Mutations in a minibinder designed against an ArsR family regulator

The target is an ArsR family transcriptional regulator from Hyphomicrobiales, or possibly one domain of it.

Target sequence: MNLGVDWEQVRRERARLVILRALAEQLNGSLDSSILEEVLPLSAIREDQPWIREQLKYLEKMDAIKLTVSESIMIATLTKRGRRHIDRDIAIEGVTRPPMLGE

Starting binder sequence: MKRYEGLSLDELRELFRNDPELFERVARRAFSYAEKEAEDPVKATSEVNLLIYVMRRYAFYGDAYPFKYRKIDPDEFAKSFNKLMKKFAN

Folding the sequences together gives this model.
């Protein structure tokens, strides 16, 4: 059944959903990229800053987040489109769909 | 008239467990100040991000992992968080 599955792509897509959900939990919809190194392991995803920033750039390209950068600081902010994905109003390509259970 | 200052990390945790609305109010005000009033909004938001995220994990999820992973001194963290309480709790 899982023959030919690109597990690295599945891992990227899961991480992107975890990131969006973590942003949604913040009152201002924002998280510093360095904090995401602590968020992702809670979902069994252990990756370094370059890898995490690749996911953030993908999410920005898809208009799911907005990135604000100053020197070594990168802050991701959830957009309306990113929140609609979390609510299952739309499906953003390359991001795992949130589960329907629990509404 | 009482002020929220000089609380230990564990006293802050118990305060927020008993008053989650207080935590939300402090967080909301701290982020608003960082974004709108601070001289360097990106740096200020990053600093508030850390304080709010770590405290939320500790107070509401019983998760001390950020202290271990980031090697954050609990006493220094509490001192920084008390600055937020002094400025934004009331």
């Amino acid at each position: 059944m899982n023959l030919g599955v690109d597990w690295e792509q599945v891992r990227r897509e899961r991480a992107r959903l975890v990131i969006l959900r973590a942003l949604a939990e913040q009152l201002n919809g924002s998280l510093d990229s360095s904090i995401l190194e602590e968020v992702l392991p809670l979902s069994a995803i252990r990756e370094d800053q370059p890898w995490i920033r690749e996911q953030l750039k993908y999410l920005e390209k898809m208009d799911a987040i907005k990135l604000t950068v100053s020197e070594s600081i990168m802050i991701a902010t959830l957009t309306k489109r990113g929140r609609r994905h979390i609510d299952r109003d739309i499906a953003i390509e390359g991001v795992t769909r949130p589960p329907m259970l629990g509404e | 008239m009482k002020r929220y200052e000089g609380l230990s990390l564990d006293e802050l945790r118990e305060l927020f467990r008993n008053d989650p609305e207080l935590f939300e109010r402090v967080a909301r005000r701290a982020f608003s100040y960082a974004e709108k009033e601070a001289e360097d909004p990106v740096k200020a938001t990053s600093e508030v991000n850390l304080l709010i995220y770590v405290m939320r994990r500790y107070a509401f999820y019983g998760d001390a992992y950020p202290f271990k992973y980031r090697k954050i001194d609990p006493d220094e963290f509490a001192k920084s968080f008390n600055k937020l309480m002094k400025k934004f709790a009331n």

All structures and outcomes here are computed predictions, and none has been tested by experiment.

Round 1. The mutation T45I alters a position in the binder's third helix, where the threonine rests against I75 on a strand of the target. The complex between the target and the T45I variant is predicted to be much tighter than the starting one. The isoleucine keeps the I75 contact, while binder E35 loses a hydrogen bond to target N28. Trading a hydroxyl for hydrocarbon probably gives I75 a better hydrophobic partner while preserving the branched shape. T45I is carried forward in the running best.

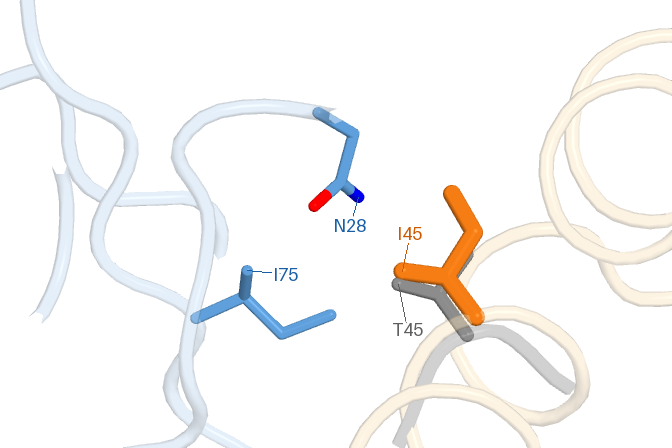
T45I is shown with target N28 and I75, with the old side chain in gray, the new one in orange and target residues in blue. Throughout, dashed lines are the polar contacts of just the one model drawn; the text counts only contacts that most of the models share.

Round 2. I52Y replaces a third-helix isoleucine that only grazes Q26 in a target loop. The predicted call on I52Y is worse than the running best. The tyrosine lies against target Q26 and L27, and binder F31 also reaches L27. However, binder Y69 loses contact with target E38, and binder R70 loses a hydrogen bond to target S34. The larger ring may shift the binder, gaining at one site at the expense of another.

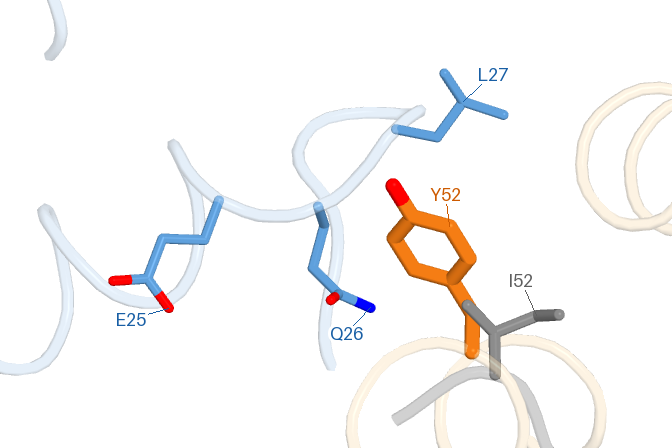
I52Y is shown with target E25, Q26 and L27.

Round 3. S46L removes a third-helix serine that hydrogen-bonds to target D32 and touches target I73. What S46L produces in the model is far weaker binding. The variant cannot be placed reliably on the target, so its contacts are unknown. Leucine cannot donate the side-chain hydrogen bond, and it probably crowds a space suited to a small polar residue.

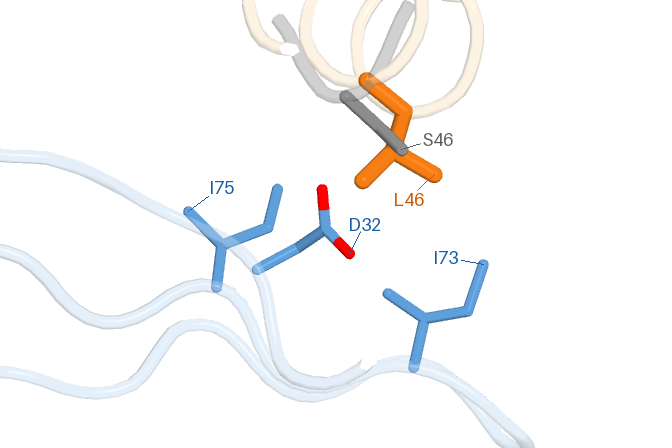
S46L is shown with target D32, I73 and I75.

Round 4. L50F changes a third-helix leucine at the fringe of I35, a helical residue of the target. Should L50F be made, recognition of the target is expected to deteriorate. The phenylalanine meets I35 more fully and binder Y65 gains contact with target L42, but binder R70 loses its hydrogen bonds to target S34. The added bulk seems to cost more in polar contacts than it returns in packing.

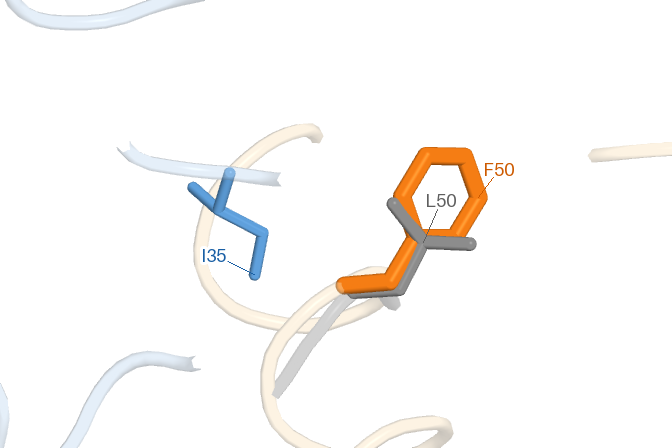
L50F is shown with target I35.

Round 5. R57M replaces a third-helix arginine that lightly brushes target L42. Computed scoring of R57M places it far below the running best. The methionine touches L42 just as lightly, so the contacts do not explain the drop. The lost positive charge may matter, since this face of the target carries several glutamates.

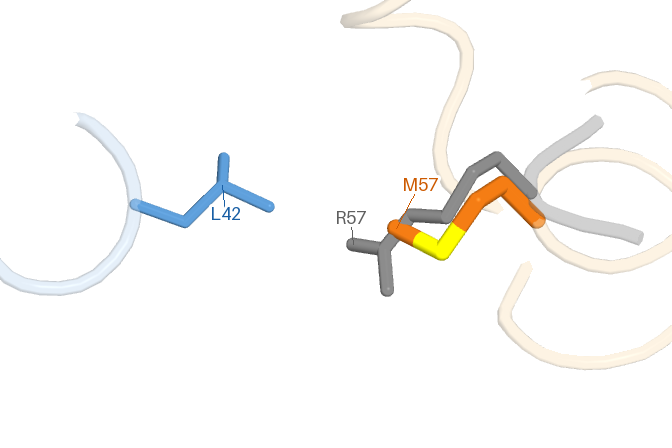
R57M is shown with target L42.

Round 6. D63L alters an aspartate in the loop after the binder's third helix, also in marginal contact with target L42. The D63L variant is predicted to bind much less tightly than the running best. The leucine finds no lasting partner on the target. Binder Y65 moves from target E38 to L42, and binder R57 gains a salt bridge with target E25. These shifts suggest that the aspartate helps to position the loop.

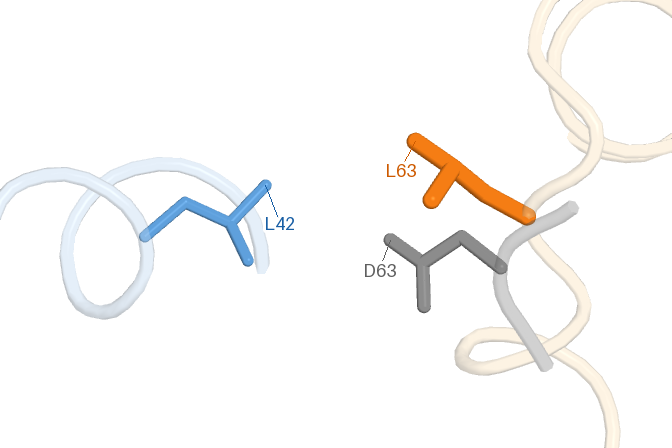
D63L is shown with target L42.

Round 7. P66D replaces a proline in the same binder loop that just reaches target E38. For P66D, the computed call is much worse. The model settles on no dependable arrangement of the complex. Losing the proline may loosen the loop, and the new carboxylate could be repelled by E38.

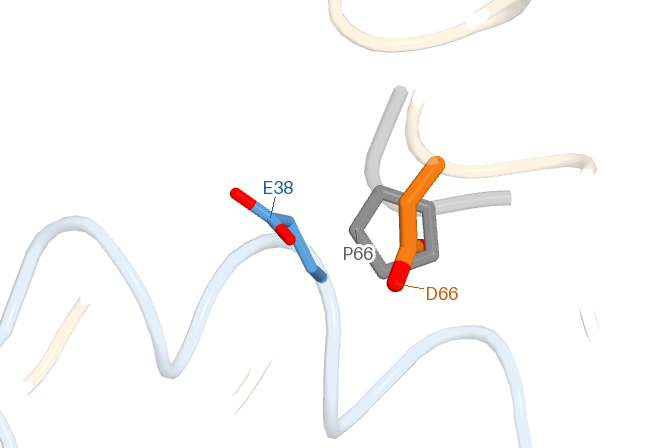
The P66D variant is laid onto the earlier design's pose, with target E38 drawn.

Round 8. R57Y returns to the binder arginine at the edge of target L42. What R57Y is predicted to produce is weaker binding, though the loss is smaller than with methionine. The tyrosine makes a real contact with L42, which may partly compensate. Both replacements are neutral and both fall short, consistent with a role for the arginine's charge.

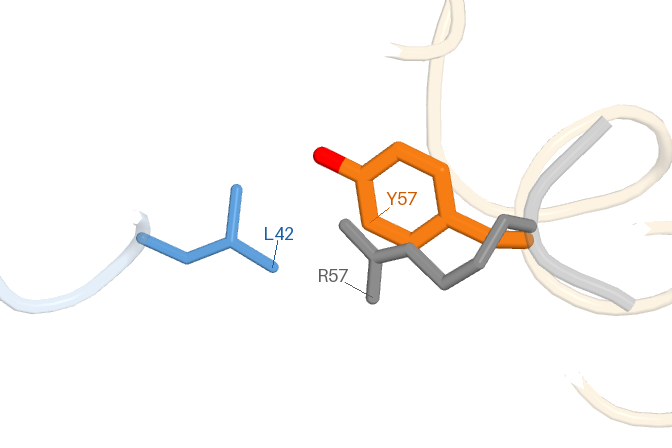
R57Y is shown with target L42.

Round 9. V42L enlarges a third-helix valine that sits against S70 and I73 on the target's strands. With V42L, modelled recognition of the target deteriorates sharply. No reliable binding geometry emerges. Because both side chains are hydrophobic, shape is the likely cause: the longer leucine, branched farther from the backbone, may not fit where valine does.

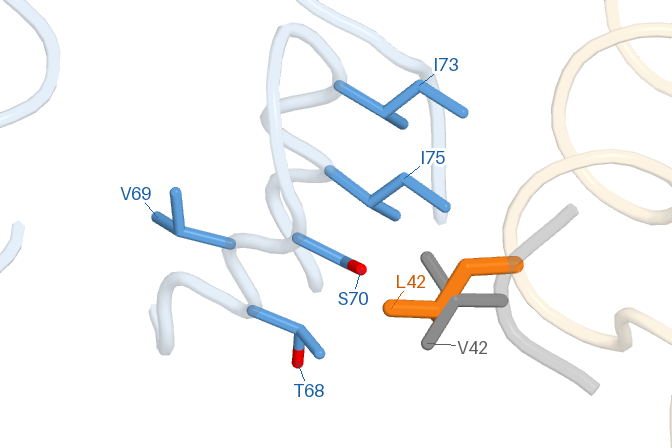
V42L is shown with target T68, V69, S70, I73 and I75.

Round 10. D63Y revisits the binder's loop aspartate, which only skims target L42. The prediction places D63Y below the running best. The tyrosine rests on L42, and binder Y53 gains contact with target Q26. Meanwhile binder Y65 and Y69 both lose target E38, and binder R70 loses its hydrogen bond to the backbone of target S34. As with leucine, removing the aspartate appears to disturb the loop, although the L42 contact may soften the loss.

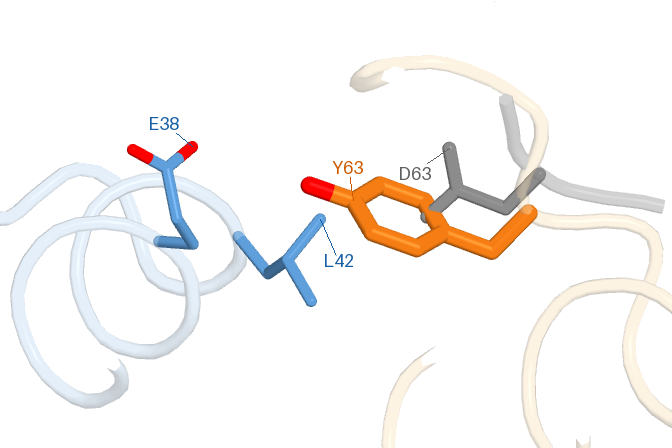
D63Y is shown with target E38 and L42.

Round 11. Y69M replaces a binder loop tyrosine that hydrogen-bonds to target E37 and lies against target E38. The Y69M complex is computed to be less tight than that of the running best. Methionine keeps the E38 contact but has no hydroxyl for E37, and binder Y65 loses E38. Binder N49 gains hydrogen bonds to the target backbone at S30 and D32, plus contact with target I35. These gains apparently fail to make up for the weakened hold on the glutamates.

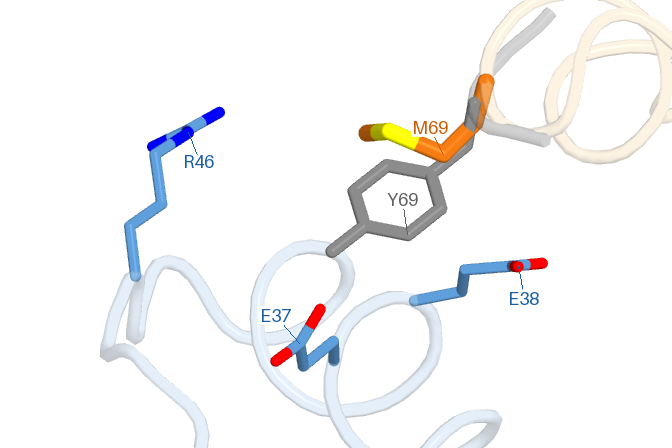
Y69M is shown with target E37, E38 and R46.

Round 12. Y53P removes a third-helix tyrosine that spans I35, E38 and V39 on the target helix. The predicted call for Y53P is far worse. The variant has no trustworthy placement on the target. The ring's broad hydrophobic contact is probably missed, and proline may also distort the binder's helix.

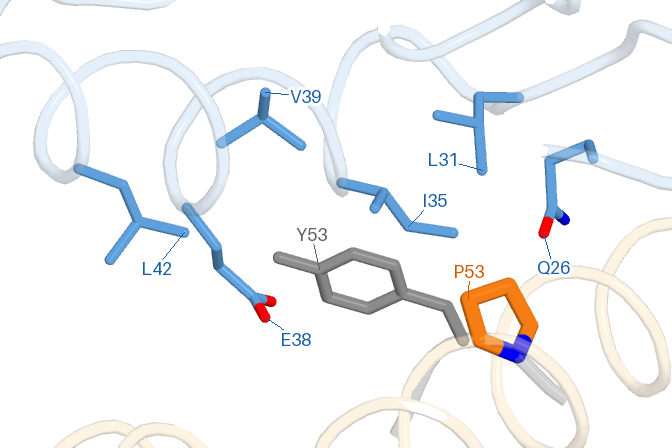
The Y53P variant is laid onto the earlier design's pose, with target Q26, L31, I35, E38, V39 and L42 drawn.

Round 13. F31Y adds a hydroxyl to a phenylalanine in the binder's second helix, which leans on N28 in a target loop. What F31Y produces, according to the model, is tighter binding. The tyrosine keeps the N28 contact, and binder V42 gains one with target T68. A more polar ring may suit the asparagine, but no new hydrogen bond from it appears, so the reason is uncertain. F31Y joins T45I in the running best.

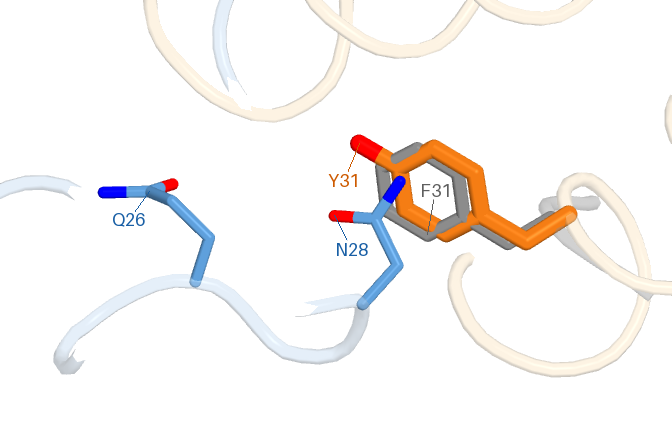
F31Y is shown with target Q26 and N28.

Round 14. Y53R changes the third-helix tyrosine, which in the running best now covers target L31, I35 and V39. Should Y53R be made, recognition is predicted to deteriorate greatly. The model cannot dock this variant with any certainty. Arginine suits a helix, so together with Y53P this result points to the lost ring as a shared cause. A charged side chain is also a poor match for this hydrophobic patch.

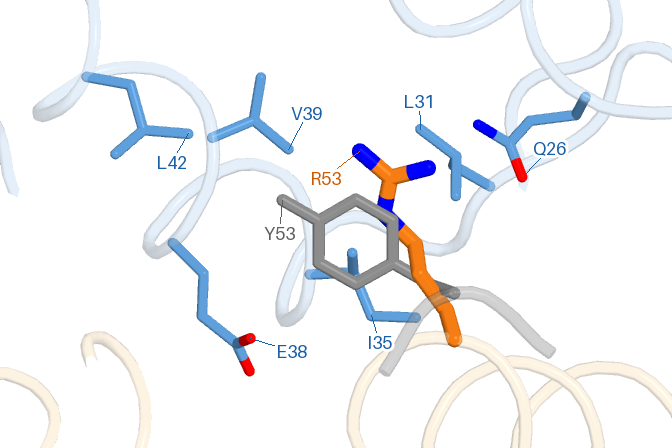
Y53R is shown with target Q26, L31, I35, E38, V39 and L42.

Round 15. R70Y replaces a binder loop arginine that hydrogen-bonds to the backbone of target S34, lies along target E38 and forms a salt bridge with it. Computed scoring puts R70Y below the running best. The tyrosine keeps the backbone bond and the E38 contact, but loses the salt bridge. Binder Y53 gains a hydrogen bond to E38 and binder R57 a salt bridge with it, yet these apparently do not replace the charge pair at position 70.

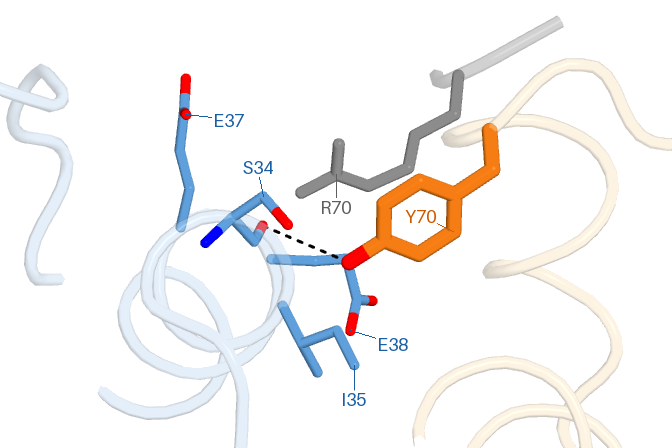
R70Y is shown with target S34, I35, E37 and E38.

Round 16. K43E reverses the charge of a third-helix lysine in faint contact with target I73. The K43E variant is expected to bind less tightly than the running best. The glutamate makes fuller contact with I73, so packing does not account for the result. Extra negative charge may be unfavorable against this acidic face of the target.

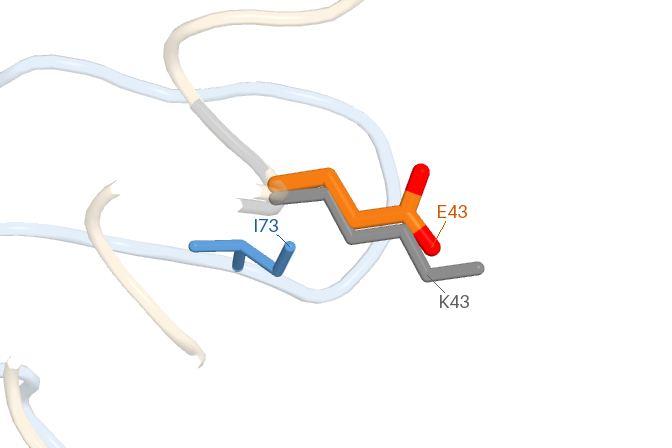
K43E is shown with target I73.

Round 17. A27P alters a second-helix alanine of the binder that sits at the edge of target L27. For A27P, the predicted call is essentially no difference. The proline gains a firmer contact with target L27, while binder Y53 loses target L31. The two changes may offset each other, and the mutation is not kept.

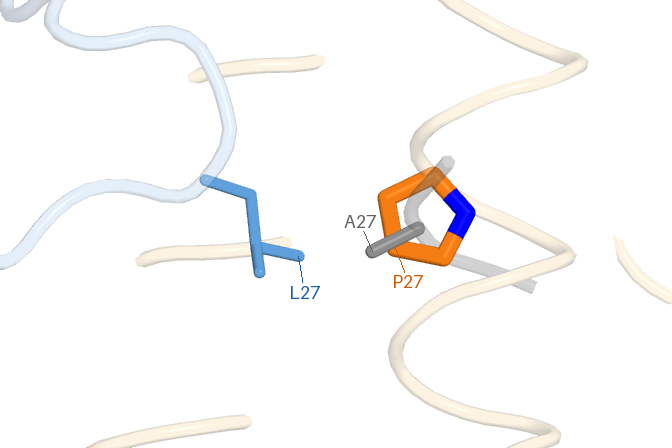
A27P is shown with target L27.

The best design overall carries T45I and F31Y. It is predicted to bind far better than the starting design, and its interface is modelled with confidence.

Final binder sequence: MKRYEGLSLDELRELFRNDPELFERVARRAYSYAEKEAEDPVKAISEVNLLIYVMRRYAFYGDAYPFKYRKIDPDEFAKSFNKLMKKFAN

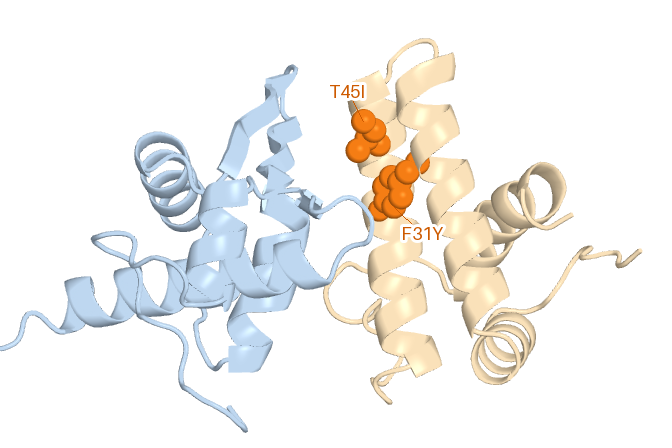
The final complex is shown with the target in pale blue, the binder in pale orange and the side chains that differ from the start as orange spheres.

The predictions favor a binder whose third helix fits closely against the target's strands and adjoining helix. On the strands, they favor a compact valine at binder position 42 against target T68, S70 and I73, a hydrophobic isoleucine at 45 against target I75, and a small hydrogen-bonding serine at 46 for target D32. Binder Y53 supplies an aromatic ring for target L31, I35 and V39, with binder L50 also meeting I35. Beside target N28, tyrosine is preferred to phenylalanine at binder position 31. Binder N49 hydrogen-bonds to target N28 and D32, binder R56 to target Q26, and binder E24 touches target L27, although these three positions remain untested.

At the target's acidic E37 and E38, the predictions favor a hydrogen-bonding tyrosine at binder position 69 and a positive arginine at 70. They also favor keeping binder K43, R57, D63 and P66, despite their sparse direct contacts. They disfavor larger side chains at binder positions 42, 46, 50 and 52, loss of the ring at 53, added negative charge facing the target, and new packing gained at the cost of the loop's hold on target S34, E37 and E38.